The binder covered a surface of helices and neighbouring strands on a RelE/ParE family toxin, part of a type II toxin-antitoxin system from Rhodobacterales. Charged side chains lay there alongside hydrophobic ones.

Target sequence: MPHLRLTRAARTDLREIYAYTYVEWGEQQADSYLDGLEQAMDRVAKGSATIRPLQSKHPNMLKLKQGRHLIVLRETGDDQILVVRVLHERMDIDAHLGGQ

Starting binder, a minibinder of 93 residues: QEIKELFELFEKFQQTDDEEVDFEEFKKFRKLRKRNKPFFKELFKRFFKALGGSGNGRTPYIDMFDLFKNYRKFLQYFAEVMEYRRRRRRRRQ

Here is the predicted structure of the unmutated complex.
């Protein structure tokens, strides 16, 4: 069973998504949307998610689409997966991953 | 009881000074926060007023952000609130 962890950047992305959704559509919608993102990550942790290679200049990156966002992942060892970012589907992924 | 557990998880995340957080602990933190929303909304409102903040406009959407960003001041204020409640109960014995 893969062990899943989240970077500080990914947690910041989730916080910003929550704040935006909360302002635009209210608390109930923000909670529901974040629950969807959490459930997608839970499926990754249980090995039941269909994750795909991320076509970028950064090697060993994977993606999973949930709603309007891409959960960007990296395998970091045996049975270990790191959530690197959670980016809006229209973002320039290389620009947001290149910063570090 | 749940609130104490929530602050212990939050403090653990801060002590590691880490770039990475375990997903199972992250899920537990979100669950506990959601179960205790009315408490945290009231406490955050009092916390911002106590810090001399004139703006109440950010209170509705910032409970998670303010917990992570200002946790030491929040924990100090929380401890003061709990001590006040203890003293009030003792005087009524």
């Amino acid at each position: 069973m893969p062990h899943l962890r989240l970077t500080r950047a990914a947690r910041t992305d989730l916080r910003e998504i929550y704040a935006y959704t909360y302002v635009e559509w209210g608390e109930q919608q923000a909670d529901s949307y974040l629950d969807g993102l959490e459930q997608a990550m839970d499926r990754v942790a249980k090995g039941s998610a269909t994750i795909r290679p991320l076509q970028s200049k950064h090697p060993n990156m994977l993606k999973l689409k949930q709603g309007r966002h891409l959960i960007v992942l990296r395998e970091t060892g045996d049975d270990q997966i790191l959530v690197v970012r959670v980016l809006h589907e229209r973002m320039d992924i290389d620009a947001h991953l290149g910063g570090q | 009881q749940e609130i104490k557990e929530l602050f212990e998880l939050f403090e653990k995340f801060q002590q590691t000074d880490d770039e990475e957080v375990d997903f199972e602990e992250f899920k537990k933190f979100r669950k506990l926060r959601k179960r205790n929303k009315p408490f945290f909304k009231e406490l955050f409102k009092r916390f911002f007023k106590a810090l001399g903040g004139s703006g109440n406009g950010r209170t509705p959407y910032i409970d998670m952000f303010d917990l992570f960003k200002n946790y030491r001041k929040f924990l100090q204020y929380f401890a003061e609130v709990m001590e006040y409640r203890r003293r009030r109960r003792r005087r009524r014995q």

Every structure and outcome described here came from computation, and no affinity was measured. Each round mutated the incumbent, the best design up to that point. Residues belong to the binder unless assigned to the target.

## Round 1: positions 21, 26, 30 and 37

The mutations were V21→Y + F26→S + R30→Y + K37→H. Strand residue V21 had paired with the backbone of target L6. In helix 2, F26 had rested on target L6, R11 and L14, R30 had formed salt bridges with target D35 and E38, and K37 with target E27 and D31.

Predicted affinity fell sharply, and the starting design stayed. No reliable pose emerged, perhaps because hydrophobic packing and complementary charge were removed together.

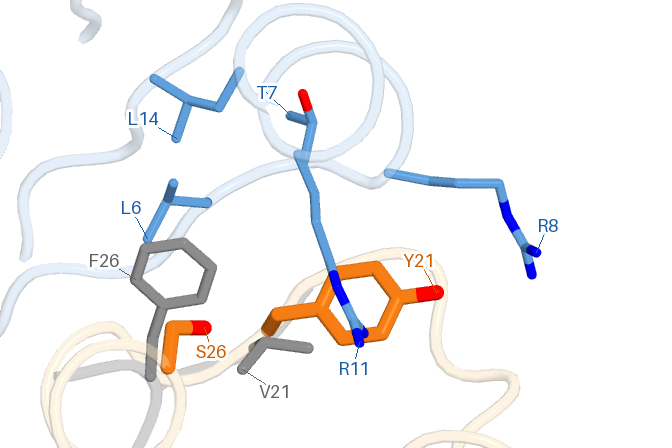
V21→Y and F26→S near target L6, R11 and L14, with old side chains gray, new ones orange and target residues blue. Dashes in these pictures mark polar contacts in a single prediction; the text follows the consensus of the predictions, so the two can differ.

## Round 2: positions 22 and 33

D22→N + R33→Q replaced a strand residue hydrogen-bonded to target H3 and a helix 2 residue paired with target D31.

The modelled interface was essentially unchanged, and neither mutation was kept. Both contacts disappeared, while D66 gained a salt bridge with target R15. They were probably dispensable or compensated for.

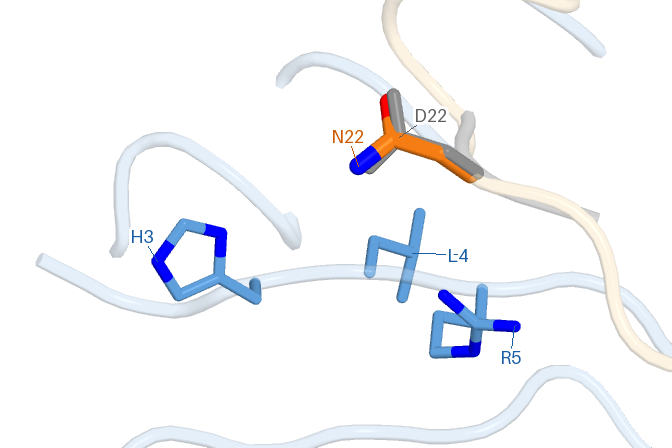
D22→N beside target H3, L4 and R5.

## Round 3: positions 23 and 30

F23→K + R30→H came next. Early in helix 2, F23 had bonded to the backbone of target L4 and nestled among target L4, L6, E38, M41 and D42. R30 had lain against target L34 while bridging to its acidic neighbours.

This far poorer predicted binder was discarded. It could not be placed confidently; a charged lysine plausibly suited the leucine and methionine pocket badly, although histidine's share was unresolved.

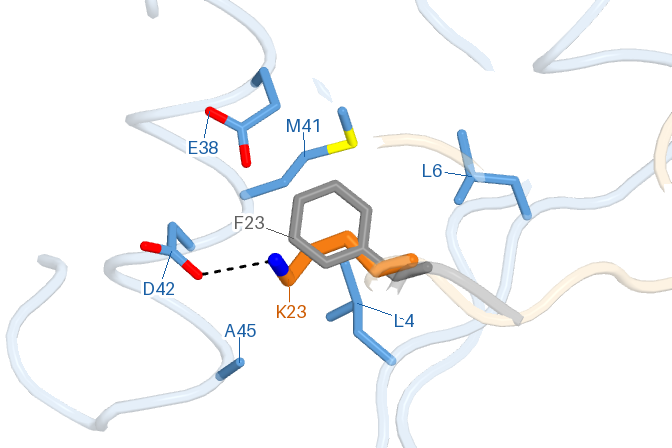
F23→K among target L4, L6, E38, M41 and D42.

## Round 4: positions 18 and 68

In D18→V + F68→M, loop residue D18 had only grazed target R11, and F68 in helix 3 had lacked a lasting target contact.

Predicted affinity rose, making this the incumbent. The backbones of V18 and Q15 now hydrogen-bonded to target R8, while M68 stayed off the interface. The loop may have settled more favorably, but neither mutation was tested alone.

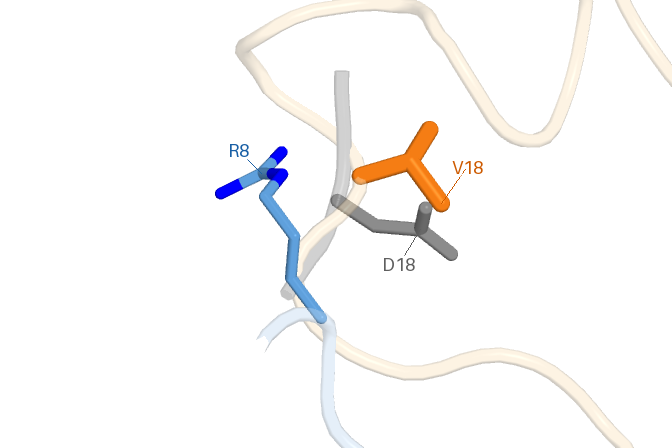
D18→V near target R8.

## Round 5: positions 33 and 41

R33→K + K41→R exchanged basic residues in helix 2. R33 no longer held the target steadily, whereas K41 paired with target E27.

The modelled interface deteriorated, so the incumbent stood. R41 preserved the salt bridge and K33 remained unengaged. Y61 lost its packing against target Y22, but the contacts offered no clear explanation.

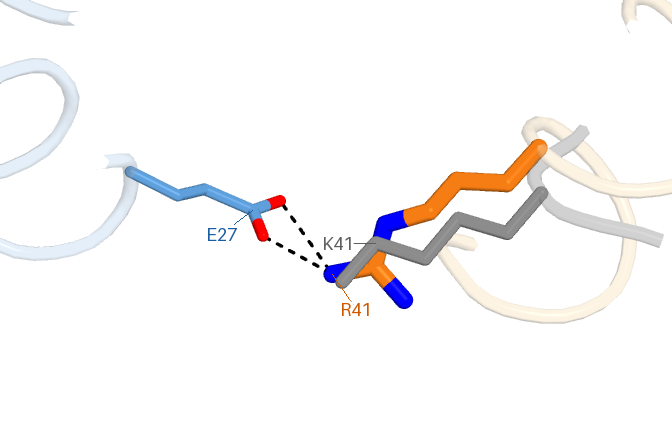
K41→R opposite target E27.

## Round 6: positions 26 and 27

F26→K + K27→N altered adjacent helix 2 residues. F26 had covered target L6, R11 and L14, and K27 had leaned on target E38 and paired with target D42.

By the model, the variant was much less likely to bind, and it was dropped. Its pose was uncertain. Losing the aromatic ring, the salt bridge or both could have been responsible.

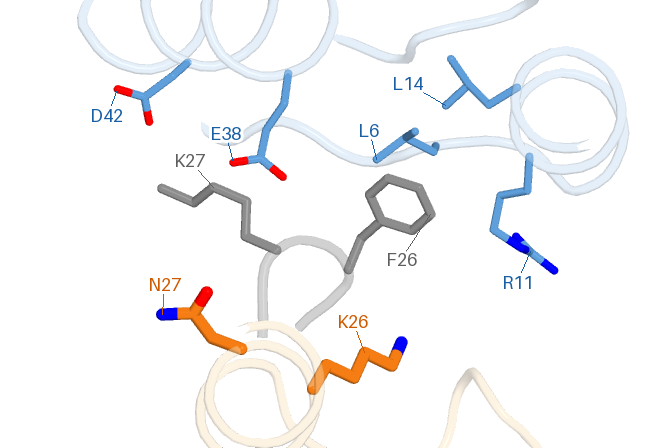
F26→K and K27→N, overlaid on the earlier design's pose, near target L6, R11, L14, E38 and D42.

## Round 7: positions 20, 23, 26 and 33

The set was E20→R + F23→W + F26→M + R33→T. Strand residue E20 had paired with target R5 and touched target L82. Both phenylalanines had packed around target L6, and R33 had been free.

Predicted affinity dropped steeply, leaving the incumbent in place. R20 lost the salt bridge and approached the like-charged target R74. W23 still occupied the pocket and T33 stayed free, but M26 no longer reached target L6 or L14. Repulsion and thinner packing were both plausible causes.

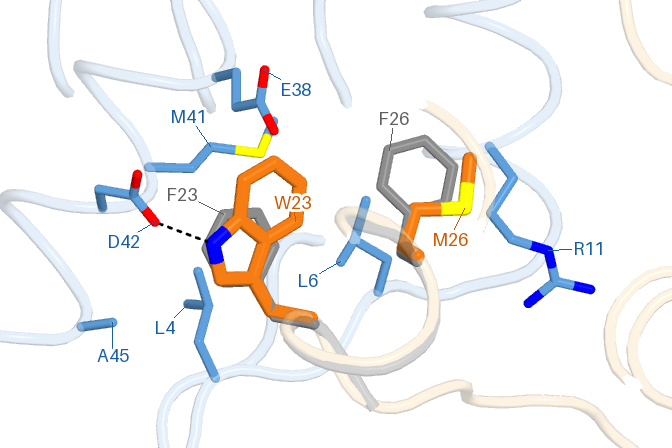
F23→W and F26→M against target L4, L6, R11, M41 and D42.

## Round 8: positions 16 and 61

T16→E + Y61→F changed two loops. The T16 backbone had bonded to target R8, and Y61 had lain on target Y22 and V23.

The pair was predicted to be harmless, without displacing the incumbent. E16 only brushed target R8, F61 retained target Y22, and R33 regained target D31. The tyrosine hydroxyl seemed unnecessary.

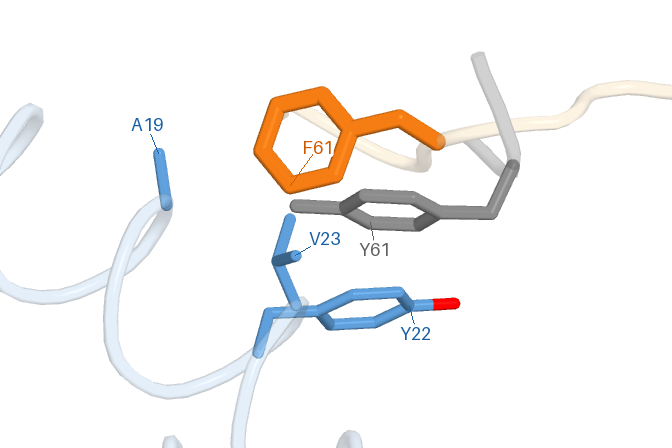
Y61→F near target A19, Y22 and V23.

## Round 9: positions 13 and 30

With F13→L + R30→Q, the residues replaced were a helix 1 phenylalanine that skimmed target R11 and the arginine facing target L34, D35 and E38.

The modelled interface deteriorated badly, and both were rejected. L13 gained a backbone hydrogen bond to target R11, but Q30 scarcely reached the target, and Q15 and E19 lost bonds to target R8 and R11, respectively. Weaker engagement at both sites may have contributed.

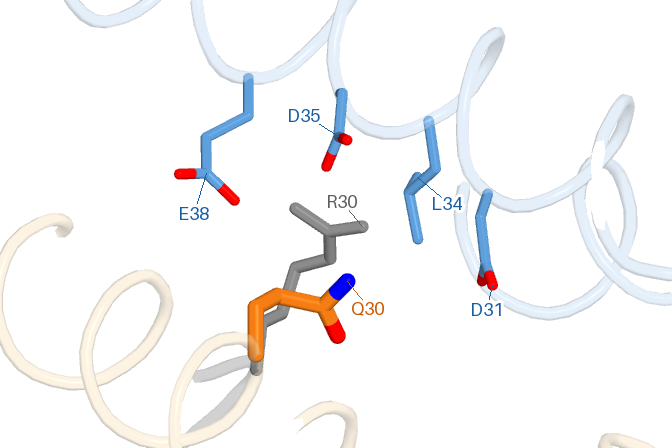
R30→Q facing target D31, L34, D35 and E38.

## Round 10: positions 20 and 61

E20→W + Y61→F replaced the glutamate paired with target R5 and the tyrosine resting on target Y22 and V23.

The result was a much poorer predicted binder and was set aside. W20 spread over target R5, T7 and L82 without the salt bridge or backbone bond to target R5. Since Y61→F had been tolerated in round 8, tryptophan was the likelier cause.

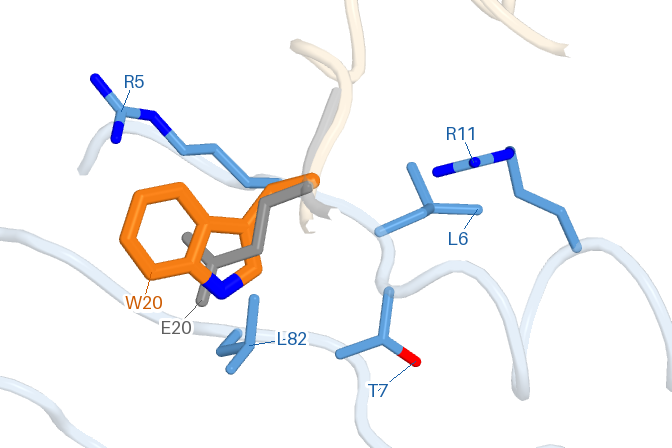
E20→W near target R5, T7 and L82.

## Round 11: positions 30 and 65

R30→M + F65→A removed the arginine bridging target D35 and E38 and the helix 3 ring lying on target R15.

Predicted affinity fell heavily, and the incumbent remained. No dependable pose was found. Methionine could not replace arginine's polar bonds, nor alanine the ring's surface, so either might have mattered.

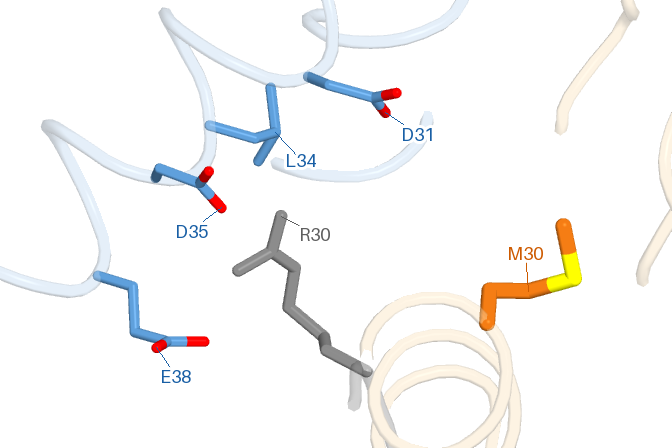
R30→M, overlaid on the earlier design's pose, near target L34, D35 and E38.

## Round 12: positions 15, 16, 21 and 33

This round combined Q15→S + T16→P + V21→M + R33→K. The Q15 and T16 backbones had bonded to target R8. V21 had paired with target L6 and packed against target R11, while R33 had no stable partner.

The modelled interface improved, and all four were carried forward. P16 and M21 kept their predecessors' contacts, and K33 only grazed the target. The S15 and V18 backbones switched to target R11, against which F13 and V18 now packed, although E19 and F26 lost contacts with it. Proline may have stiffened the loop in a useful shape, but individual credit could not be assigned.

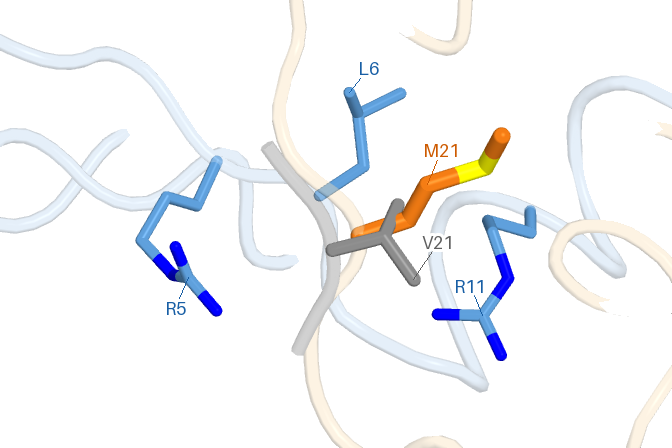
V21→M beside target R5, L6 and R11.

## Round 13: positions 20 and 66

E20→P + D66→P replaced acids paired with target R5 and, from helix 3, target R15.

The prolines were predicted to be harmful and were not retained. Both salt bridges vanished, along with backbone bonds from position 20 to target R5 and from E19 to target R8. Lost charge and a constrained backbone probably outweighed the contacts gained nearby.

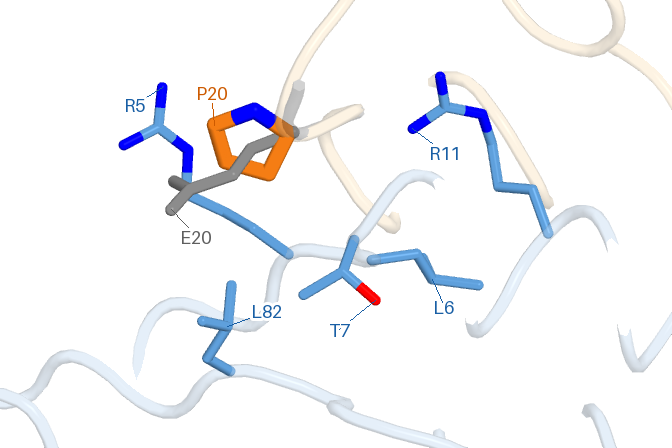
E20→P near target R5, L6 and L82.

## Round 14: positions 18 and 65

In V18→Y + F65→Y, V18 had packed against and bonded to target R11, and F65 had covered target R15 and Y18.

The model rated binding less likely, so the incumbent held. The loop tyrosine bonded to target R8 instead, F13 and S15 released target R11, and Y65 kept only target R15. The larger residue may have disturbed the loop's fit.

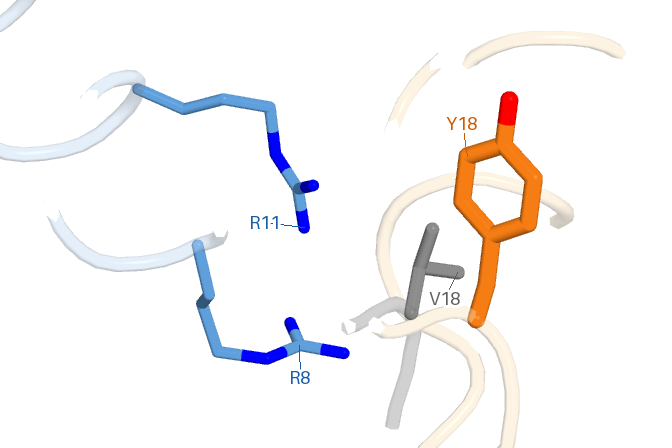
V18→Y near target R8 and R11.

## Round 15: positions 30 and 41

R30→H + K41→R revisited helix 2. R30 had touched target L34, bonded to the target D31 backbone and bridged target D35 and E38. K41 had paired with target E27.

Predicted affinity increased, giving a new incumbent. H30 still lay on target L34 and hydrogen-bonded to target D35, and R41 kept its salt bridge. F23 gained target A45 and F26 gained target M41, suggesting that the helix sat more snugly. Both mutations had appeared in rejected combinations, so their partners or background evidently mattered; F23→K now looked the likelier culprit in round 3.

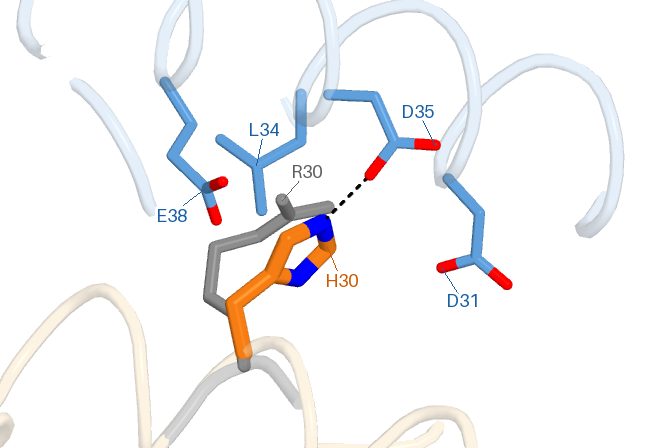
R30→H facing target L34, D35 and E38.

## Round 16: positions 46 and 69

R46→K + K69→N affected residues in helices 2 and 3 that had no persistent target contact.

Predicted affinity held level, and the incumbent was kept. Neither replacement engaged the target, which probably explained the indifference.

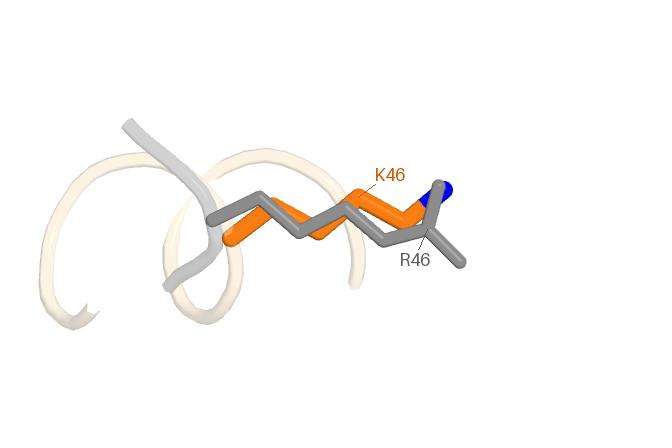
R46→K, with no target residue near enough to draw.

## Round 17: positions 34 and 69

K34→R + K69→N joined a mutation of the helix 2 lysine paired with target D35 to one at the unengaged position 69.

The modelled interface deteriorated greatly, and the variant was discarded. R34 kept the salt bridge and touched target D31, and N69 brushed target R15, yet the distant F13 and S15 let go of target R11. Round 16 pointed to K34→R as the cause, though its local contacts did not show why.

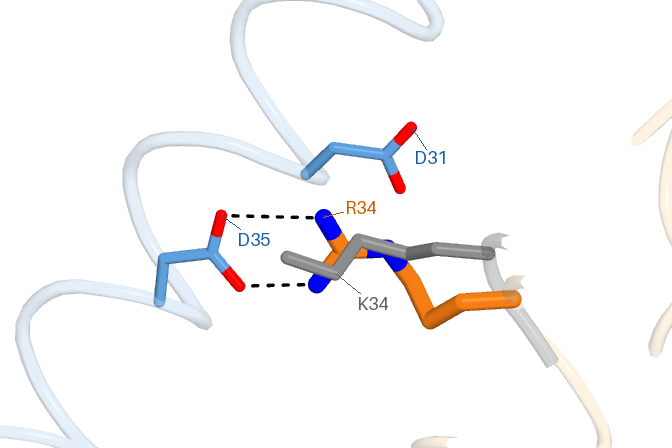
K34→R beside target D31 and D35.

## Round 18: positions 13 and 19

The mutations were F13→H + E19→D. F13 had packed against and bonded to target R11, while loop residue E19 had held target R8 through a backbone bond and a salt bridge.

This was a far poorer predicted binder, and the incumbent survived. The shorter D19 kept the backbone bond but lost the salt bridge. H13 turned to target R8, and F13's packing on target R11 disappeared along with that of V18. The loop appeared sensitive to side-chain reach and hydrophobicity.

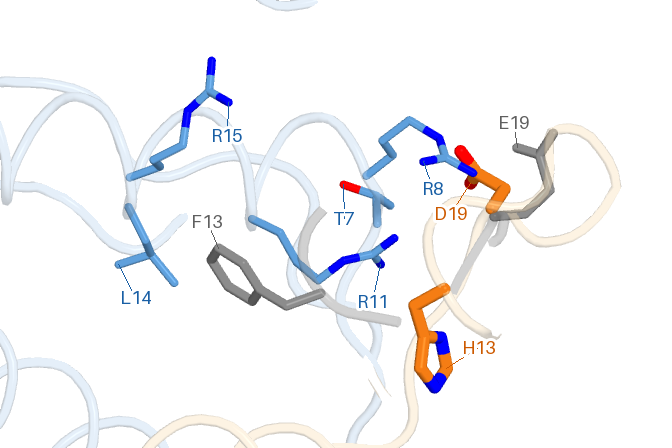
F13→H and E19→D near target R8, R11 and R15.

## The resulting design

The best design was that of round 15, carrying Q15→S + T16→P + D18→V + V21→M + R30→H + R33→K + K41→R + F68→M. It was a far better predicted binder than the start, with a confidently modelled interface.

Final sequence: QEIKELFELFEKFQSPDVEEMDFEEFKKFHKLKKRNKPFFRELFKRFFKALGGSGNGRTPYIDMFDLMKNYRKFLQYFAEVMEYRRRRRRRRQ

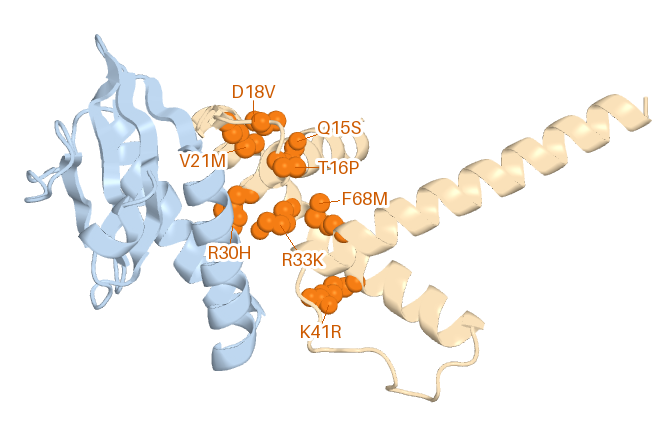
The final complex, with the target pale blue, the binder pale orange and side chains differing from the start as orange spheres.

The predictions favored a hydrophobic centre, with F23 and F26 covering target L4, L6, L14 and M41, beside backbone pairing with target L4 and L6. Around target R8 and R11, they favored a loop offering backbone hydrogen bonds, with nonpolar packing from F13, V18 and M21. The target's arginines were met by acids: E20 at target R5, E19 at target R8, and D63 and D66 at target R15, where F65 also packed. The target's acidic helix was met by K27, K34, K37 and R41, with histidine at position 30 able to touch target L34 and bond to target D35.

Although most mutations were judged only in combination, the predictions argued against replacing the central phenylalanines, removing the charge at position 20, shortening E19, putting tyrosine at position 18 or enlarging K34. Positions 22, 46 and 61 appeared more forgiving of conservative change.